Side-chain swaps in a minibinder against a Nonlabens group 1 glycosyl transferase

Target sequence: MRILQIIDSLHPGGAERMAVQIANALTEKVELSALCCTREEGVLKEQLDNEVAYRFANRKGRIGISGIARMHKFVQNLKITHIHAHGTSCYTAFLLKILNPHLKLIWHDHYGNAEMLDQRPTRLLRIMAKKMDAIIVVNEQLERWARQLKPKGNVFFLANFSVKDSIFPETEDRIPGNHSQRVVCLANLRPQKNHPMLLEVWRDIVSLHPDWSLLLVGMDFQDQYSQNLQKFITQNQLQDRVFMLGTRTDVADILKQCQIGVLSSKSEGLPLSLLEYGNAGLPVVATNVGACKQVIGDDGFIAELESPSVFKKYLLDLINDPALRSEIGLKFQKRIEKKYSQQPYLTTLSQIYSSL

Starting binder, 92 residues: MSEDEMDQRYFNLILHRILTNQLDAMKKGKIGNGNHKEEAEAFEEPMEEAYEKIKNEDFDGAADILFDIAEELAEIFPEMDEFGSKEALKIL

This is the structural model for those sequences.
């Protein structure tokens, strides 16, 4: 099998990391592993294994014929057998499938707004689904939704994995906060990550635990959402205890220096942040959205989105009890290693590819 | 003809139409500065070859020619990728 991953962007994100991780991992499993970035290159390109054949299509505009031409040539030159399209790249992959009907087309739906599925446009997706030999989804809500598209092939639920031994640089600078008193939120600064709720909770916590710090790690778009977070921090005198670190490449090293992982999202697919927390052995508190409860199971704390007081209570329980942190962190780590490791994922994915 | 083959034919005809519109714009001086008639005329023979391949159901051969033309035009005029697609899509 000769497998091409297609993704629209290589800027940091969940779908983008999965595409790169799959491409890298497949180098040992298939005859050829390739990745095509269609529209915007990014820092994740640097994490591609040298054995992964890479092409930037530079597709511009609504159709972008020359970009499609570059991809078609890449597919032909490499004798690609399977196209695995991530997220919105399904539109490009659909055109390639029309032009090359012998290709097997897999669409991997990473939709991050699982709670808003009723509002998701479906007209074009239903047309394209008739050419999809498989659809991979990241949670059970998406599985039911995707079956309604009546695709040509089957719908498969396949939870994400995280690479435990990544080749990320070590932390060069000292991270803020007191040793052994750090809570981390690993999420880009987007409205669906619901940082305002987390900051309100933290304001109450800091009055009880003034030595604890909150680290916000993730891309800062320097937009109105980011400005509102900065205003909240300033207005509530949190500048010495809440730190916005931006985009980091040393995430694994940062997590080793933290004690509690949190995710306050109001919408998720399957958040890779939880897998990274588990691999780092962090106890977690998360909202019950997307696959968060499925990932955490009984080995962490889940609060309903409408119950920030319960979220606060769980976070305080972990702050107040180092033995509880260690116990839950170890349980969560073992769960992630058992259920979300690379080898079981690749075994299932290879079976999907071979079944087509 | 199978459904897949009908889809291939249809999309090759759309690609051919888009490139025809792009070449016509070059001849009429609507892209870049000045008239590019001689440059556009250099593509007439491969465009005719691609159309004959579509008629003969050689869709892979047609697509190869059309995509080579598309890449060459975009190298000459980077704005070319946006030109001509609106009107070709209206025929759909």
């Amino acid at each position: 099998m000769r497998i091409l991953q297609i993704i629209d962007s290589l800027h940091p994100g969940g779908a983008e990391r999965m595409a790169v991780q799959i491409a890298n991992a497949l180098t040992e499993k298939v005859e050829l592993s390739a990745l095509c970035c269609t529209r915007e290159e990014g820092v994740l390109k640097e994490q591609l294994d040298n054995e992964v054949a890479y092409r930037f299509a530079n597709r511009k505009g609504r159709i972008g014929i020359s970009g499609i031409a570059r991809m078609h040539k890449f597919v032909q030159n490499l004798k690609i057998t399977h196209i695995h399209a991530h997220g919105t790249s399904c539109y490009t992959a659909f055109l390639l499938k029309i032009l090359n009907p012998h290709l097997k087309l897999i669409w991997h739906d990473h939709y991050g707004n699982a709670e808003m599925l009723d509002q998701r446009p479906t007209r074009l997706l239903r047309i394209m689904a008739k050419k999809m030999d498989a659809i991979i989804v990241v949670n059970e809500q998406l599985e039911r939704w995707a079956r309604q598209l009546k695709p040509k092939g089957n719908v498969f639920f396949l939870a994400n994995f995280s690479v435990k031994d990544s080749i990320f640089p070590e932390t060069e600078d000292r991270i803020p906060g007191n040793h052994s008193q750090r809570v981390v939120c690993l999420a880009n600064l987007r409205p669906q990550k619901n940082h305002p709720m987390l900051l309100e909770v933290w304001r109450d916590i800091v009055s009880l635990h003034p030595d604890w710090s909150l680290l916000l790690v993730g891309m800062d778009f320097q937009d109105q959402y980011s400005q509102n977070l900065q205003k909240f921090i300033t207005q509530n005198q949190l500048q010495d205890r809440v730190f916005m670190l931006g985009t980091r490449t040393d995430v694994a090293d940062i997590l080793k220096q933290c004690q509690i992982g949190v995710l306050s999202s109001k919408s998720e697919g399957l958040p890779l942040s939880l897998l990274e927390y588990g691999n780092a052995g962090l106890p977690v508190v998360a909202t019950n959205v997307g696959a968060c409860k499925q990932v955490i199971g009984d080995d962490g704390f889940i609060a309903e989105l409408e119950s920030p007081s319960v979220f606060k209570k769980y976070l305080l329980d972990l702050i107040n009890d180092p033995a509880l942190r260690s116990e839950i962190g170890l349980k969560f780590q073992k769960r992630i290693e058992k259920k979300y490791s690379q080898q079981p994922y690749l075994t299932t994915l290879s079976q999907i590819y071979s079944s087509l | 003809m199978s459904e897949d083959e009908m889809d291939q034919r249809y999309f090759n005809l759309i690609l051919h139409r888009i490139l025809t519109n792009q070449l016509d714009a070059m001849k009429k001086g609507k892209i870049g500065n000045g008239n590019h008639k001689e440059e556009a005329e250099a593509f007439e023979e491969p465009m005719e070859e691609a159309y004959e391949k579509i008629k003969n159901e050689d869709f892979d051969g047609a697509a190869d020619i059309l995509f080579d033309i598309a890449e060459e035009l975009a190298e000459i005029f980077p704005e070319m990728d946006e030109f001509g697609s609106k009107e070709a899509l209206k025929i759909l």

The site on the glycosyl transferase centres on a loop and helix running from Lys60 to Gln76, together with Leu95, Ile98, Leu99 and Pro101. It mixes hydrophobic side chains with basic ones, including Arg62, Arg70, Lys73 and Lys131. Every structure and outcome described here is a prediction, and none comes from measurement.

In the starting binder, helix 1 lays Phe11 against target Leu95, Ile98 and Leu99, sets Leu15 and Ile18 on target Ile65, and pairs Asp4 and Asp7 with target Lys131. Helix 3 meets the target helix bearing Ala69, His72 and Lys73, while helix 4 reaches target Ile63, Gly64 and Ser66. Each design makes swaps in the parent sequence, meaning the best binder so far.

Ile18Phe + Phe67Trp ranks far lower than the starting sequence. Before the swaps, binder Ile18 rests on target Ile65, and binder Phe67 lies against target Ile65, Ile68, Ala69, His72 and Leu99. Afterwards the binder cannot be placed reliably. The larger rings may crowd this hydrophobic patch, but their effects cannot be separated.

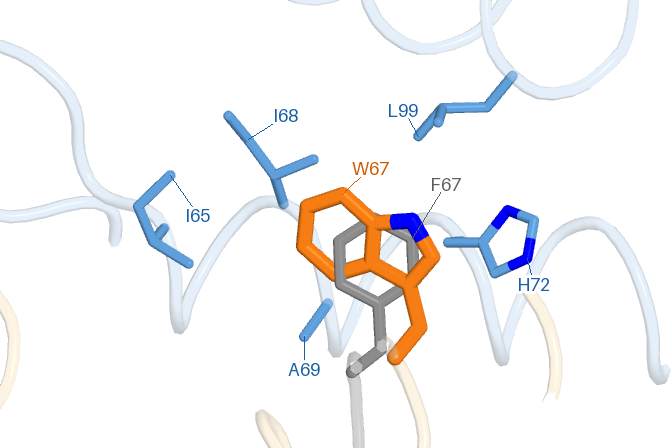
Phe67Trp, with the old side chain in gray, the new one in orange, and target Ile65, Ile68, Ala69, His72 and Leu99 in blue. Each close-up shows one of several predicted models, with close polar atoms joined by dashes; only those that persist from model to model count as bonds in the text.

Ile76Ala ranks higher and becomes the parent sequence. This helix 3 position makes no lasting contact with the target as either isoleucine or alanine, so the interface does not explain the gain.

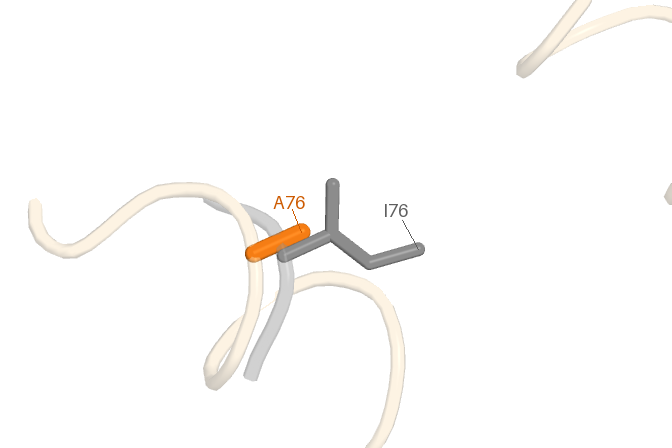
Ile76Ala, with no target residue near enough to be drawn.

With Ala63Ser + Glu71Tyr, both in helix 3, the design ranks much lower. Binder residue 63 only grazes target Leu99 in either form. Binder Glu71 leans on target Ala69 in the parent, whereas the tyrosine lies against Arg70. Removing an acid beside a basic stretch of the target may be costly, although the serine could also contribute.

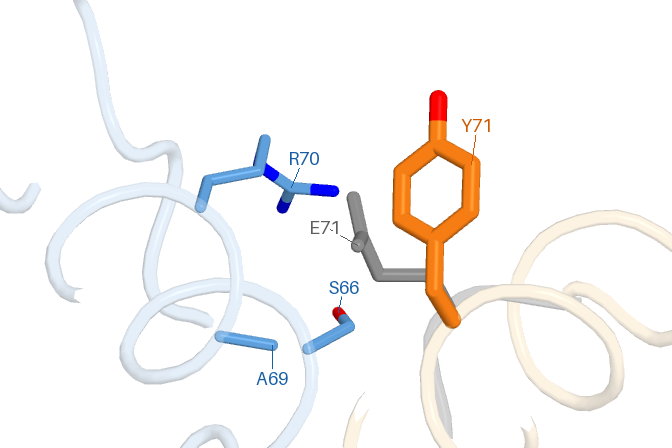
Glu71Tyr beside target Ser66, Ala69 and Arg70.

Asp7Glu + Leu89Glu ranks lower. Binder Glu7 keeps the salt bridge to target Lys131 and adds contact with Ile98, while binder residue 89 goes from resting on target Arg62 to forming a salt bridge with it. Elsewhere, binder Asp64 gains a hydrogen bond to target His72, and binder Glu71 leaves target Ala69. These mostly favorable-looking changes do not account for the drop.

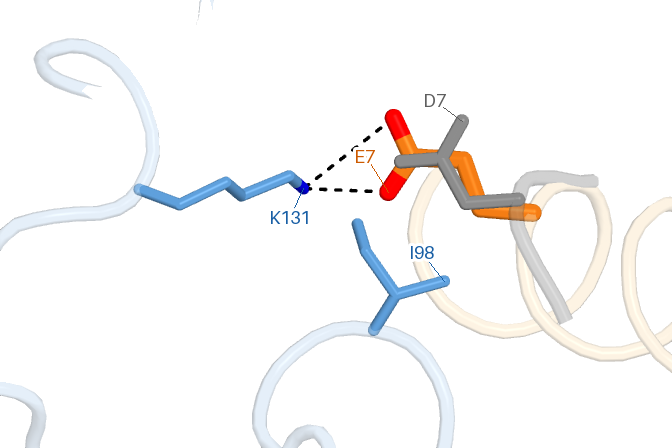
Asp7Glu with target Ile98 and Lys131.

Ala74Ile puts the design far lower in rank. The parent's alanine, in helix 3, just brushes target Ser66, and with isoleucine no dependable complex is predicted. That light contact may mark a gap too narrow for a bulky side chain.

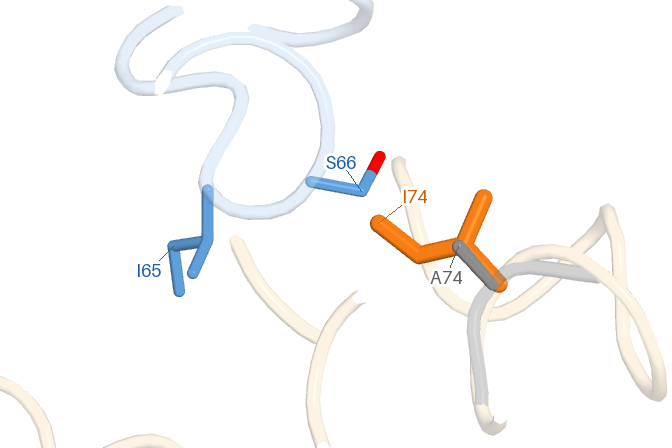
Ala74Ile laid onto the parent's pose, near target Ile65 and Ser66.

Gln8Ile also ranks far lower. In helix 1, the glutamine hydrogen-bonds to the backbone of target Leu99 and sits against Pro101. Isoleucine retains the proline contact but has no polar group to supply the bond, which suggests that hydrophobic contact alone is a poor substitute for the amide here.

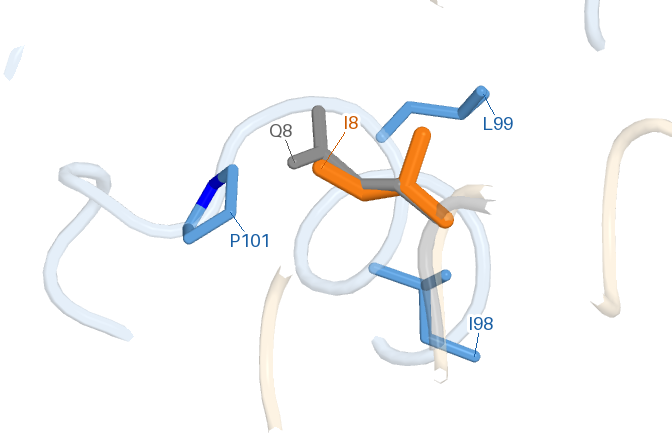
Gln8Ile with target Ile98, Leu99 and Pro101.

The design carrying Ala74Val + Glu82Arg ranks lower than the parent sequence. Valine presses on target Ser66, which alanine only brushes. In helix 4, arginine gives up the faint contact that Glu82 has with target Gly61. Crowding at position 74 would fit the isoleucine result, but the charge reversal at 82 may share the responsibility.

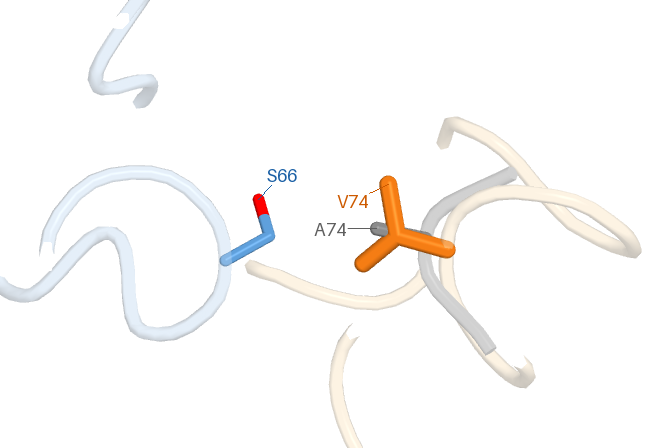
Ala74Val next to target Ser66.

Asp4Gln + Leu15His ranks much lower. In the parent, binder Asp4 touches target Pro101 and forms a salt bridge with Lys131, while binder Leu15 covers target Ile65. The variant has no trustworthy placement. It loses a complementary charge and makes a hydrophobic contact more polar, and either change could be the cause.

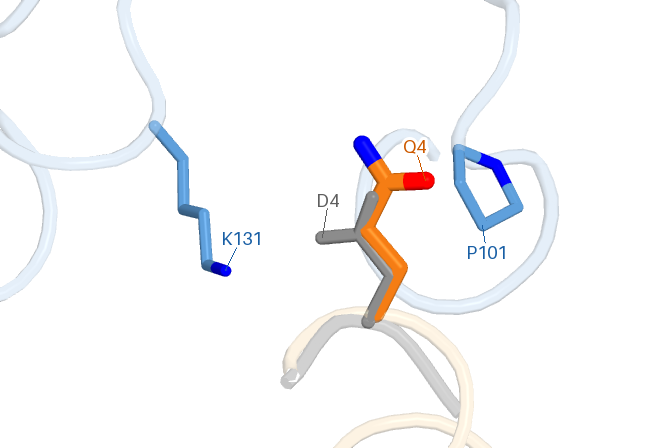
Asp4Gln with target Pro101 and Lys131.

Glu71Arg ranks far lower. The binder's glutamate lies on target Ala69, close to Arg70 and Lys73, and the arginine variant yields no reliable arrangement of the two chains. Repulsion between like charges is a plausible reason, and the earlier tyrosine design also fits a preference for an acid here.

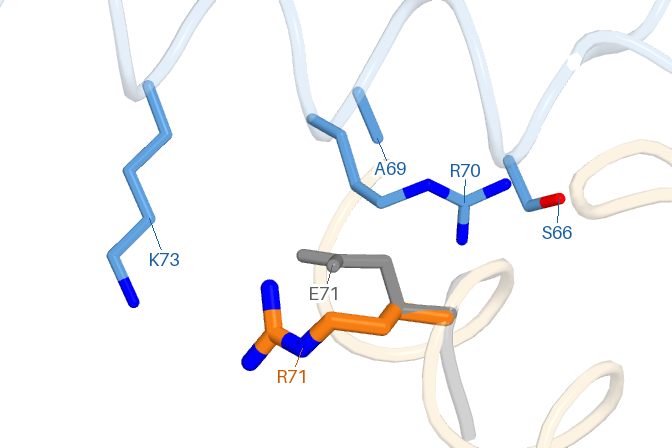
Glu71Arg laid onto the parent's pose, with target Ser66, Ala69, Arg70 and Lys73.

With Ala74Leu, the rank is again far lower. Where alanine skims target Ser66, leucine leaves the binder's position uncertain. Unlike isoleucine and valine, leucine is well suited to helices, so excess size is a likelier common explanation than poor helix formation.

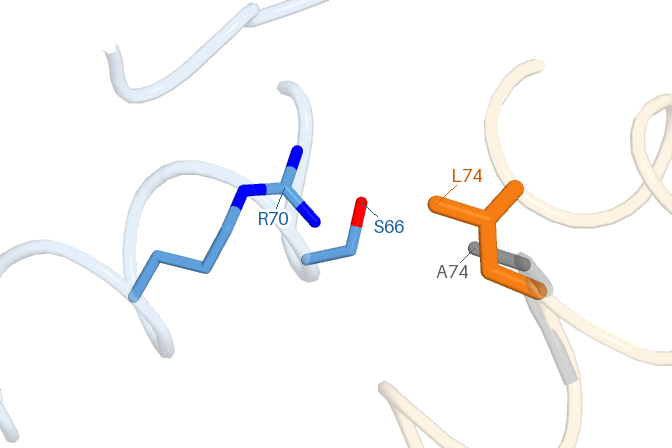
Ala74Leu beside target Ser66 and Arg70.

Leu15Lys ranks much lower than the parent sequence. The binder's leucine makes a nonpolar contact with target Ile65, and no convincing complex emerges with lysine. The likely cost is that of bringing a charge against a hydrophobic side chain, in keeping with the earlier design that puts histidine here.

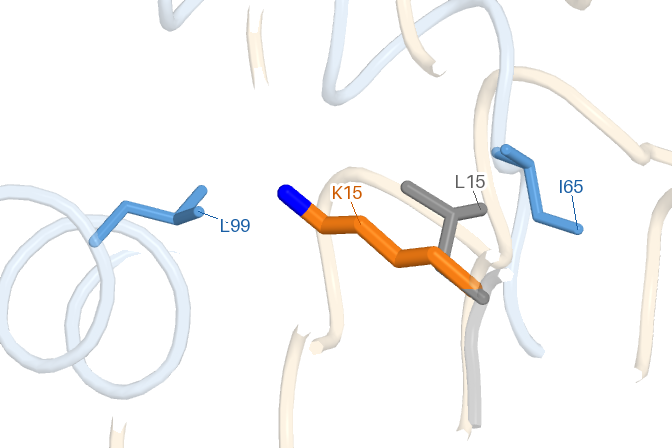
Leu15Lys superposed on the parent's pose, with target Ile65 and Leu99.

Glu82Val ranks far lower. Binder Glu82 has only a glancing contact with target Gly61, yet the valine variant cannot be positioned with confidence. So slight a contact does not explain the result. Both valine and arginine remove a negative charge, which may matter near this basic loop or within helix 4 itself.

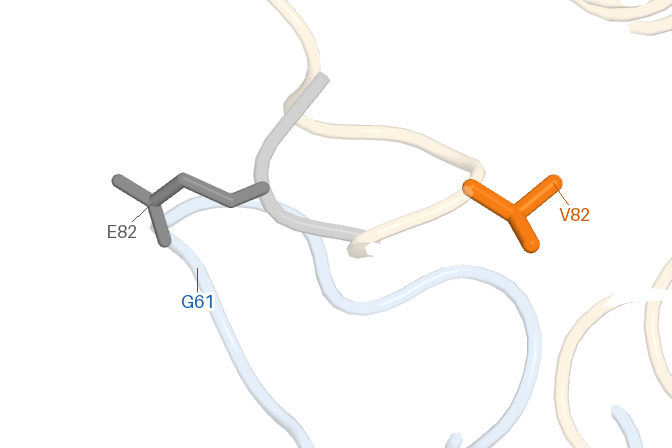
Glu82Val laid onto the parent's pose, near target Gly61.

Phe67Ala sends the design far lower in rank. In the parent, the ring lies against target Ile68, Ala69, His72 and Leu99, and without it there is no well-defined complex. A methyl group is probably too small to span the space between these residues.

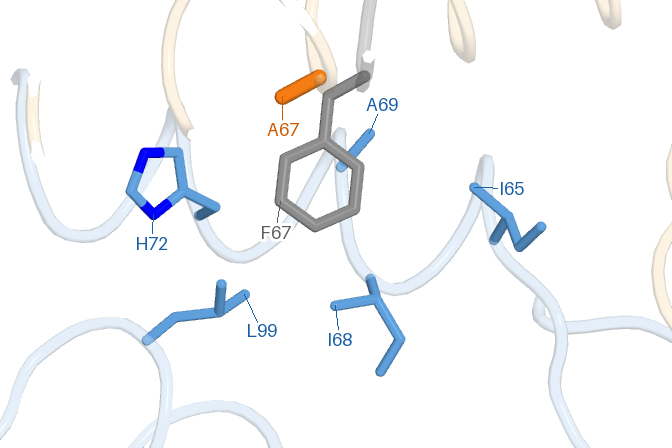
Phe67Ala among target Ile65, Ile68, Ala69, His72 and Leu99.

Asp81Ser ranks much lower. From helix 4, the aspartate hydrogen-bonds to both the backbone and side chain of target Ser66 and also touches Lys60 and Gly64. The serine variant has no reliable placement. A carboxylate suits the exposed backbone amides at the start of a target helix, and a shorter, neutral side chain presumably cannot reproduce that arrangement.

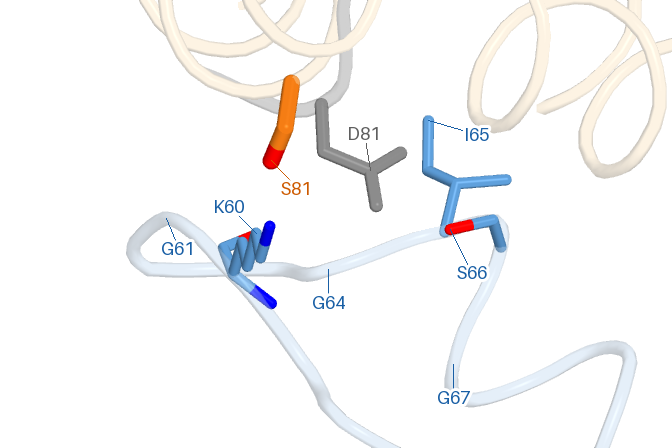
Asp81Ser superposed on the parent's pose, with target Lys60, Gly61, Gly64, Ile65, Ser66 and Gly67.

Asp64Asn + Phe67Leu ranks far higher and becomes the parent sequence, with Ala76 retained. Binder Asp64 only skims target His72 and Gln76, whereas asparagine hydrogen-bonds to His72. Binder Leu67 keeps the contacts with target Ala69, His72 and Leu99 but not Ile68, and binder Glu71 no longer rests on target Ala69. Leucine may provide enough hydrophobic bulk while letting helix 3 settle more comfortably. Neither swap is tested alone, however, and a bond to His72 also appears in the lower-ranking Asp7Glu + Leu89Glu design, so the credit belongs to the pair.

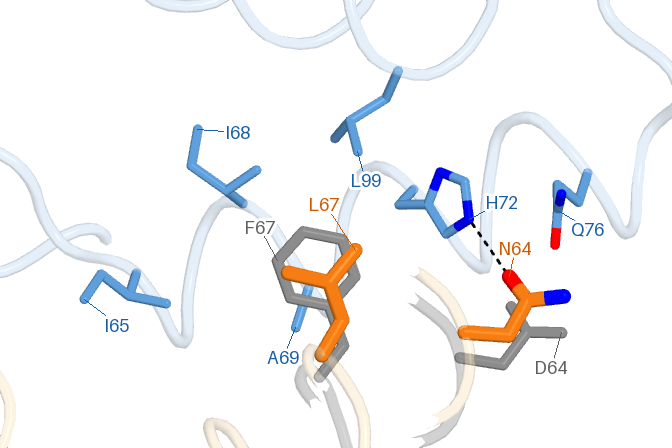
Asp64Asn + Phe67Leu with target Ile65, Ile68, Ala69, His72, Gln76 and Leu99.

Glu71Asp ranks lower than this new parent. Binder Glu71 now forms a salt bridge with target Lys73, and aspartate pairs with both Arg70 and Lys73. Binder Leu19 and Leu89 gain contacts with target Ile65 and Ile63 respectively, but binder Ser85 loses its hydrogen bond to the Ile63 backbone. The shorter acid may shift the binder in a way that costs more than the added salt bridge returns.

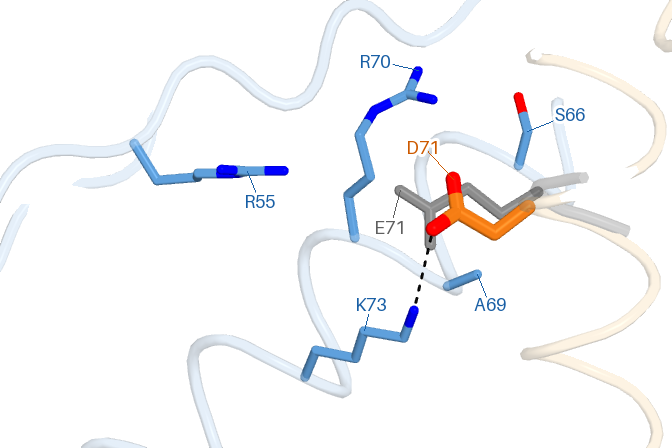
Glu71Asp with target Arg55, Ser66, Ala69, Arg70 and Lys73.

The best design overall carries Asp64Asn + Phe67Leu + Ile76Ala. It ranks far higher than the start, and its interface is predicted with confidence.

Final binder sequence: MSEDEMDQRYFNLILHRILTNQLDAMKKGKIGNGNHKEEAEAFEEPMEEAYEKIKNEDFDGAANILLDIAEELAEAFPEMDEFGSKEALKIL

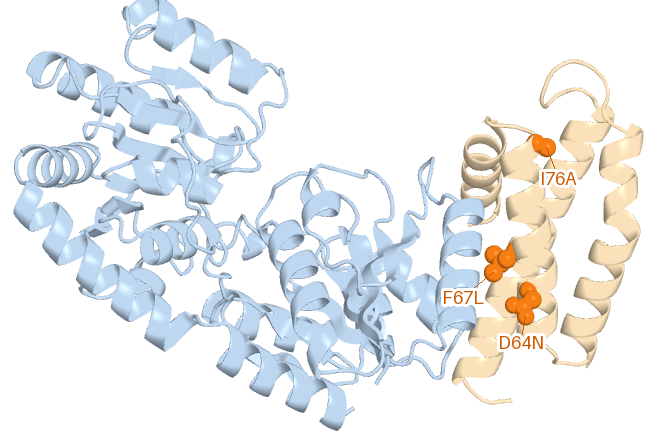
The whole final complex, with the target in pale blue, the binder in pale orange and the side chains that differ from the start as orange spheres.

Against this target, the predictions favor a hydrophobic centre of well-matched size. Binder Phe11 covers target Leu95, Ile98 and Leu99, binder Leu15 and Ile18 meet target Ile65, and binder Leu67 lies on target Ala69, His72 and Leu99, accompanied by Asn64 bonding to the histidine. Around this centre they favor binder acids facing target lysines: Asp4 and Asp7 at Lys131, and Asp68 and Glu71 at Lys73, with glutamate preferred to aspartate at 71. Binder Asp81 and Ser85 supply hydrogen bonds to target Ser66 and the Ile63 backbone respectively, and binder Gln8 sits against target Pro101.

The predictions also favor keeping binder Ala74 small, retaining Glu82 and having alanine at 76, although these positions make little or no contact. They disfavor a positive charge at 15 or 71, isoleucine at 8, and trimming 67 to alanine or 81 to serine. Enlarging 18 and 67 together fares poorly as well, and an extra salt bridge does not by itself signal stronger predicted binding.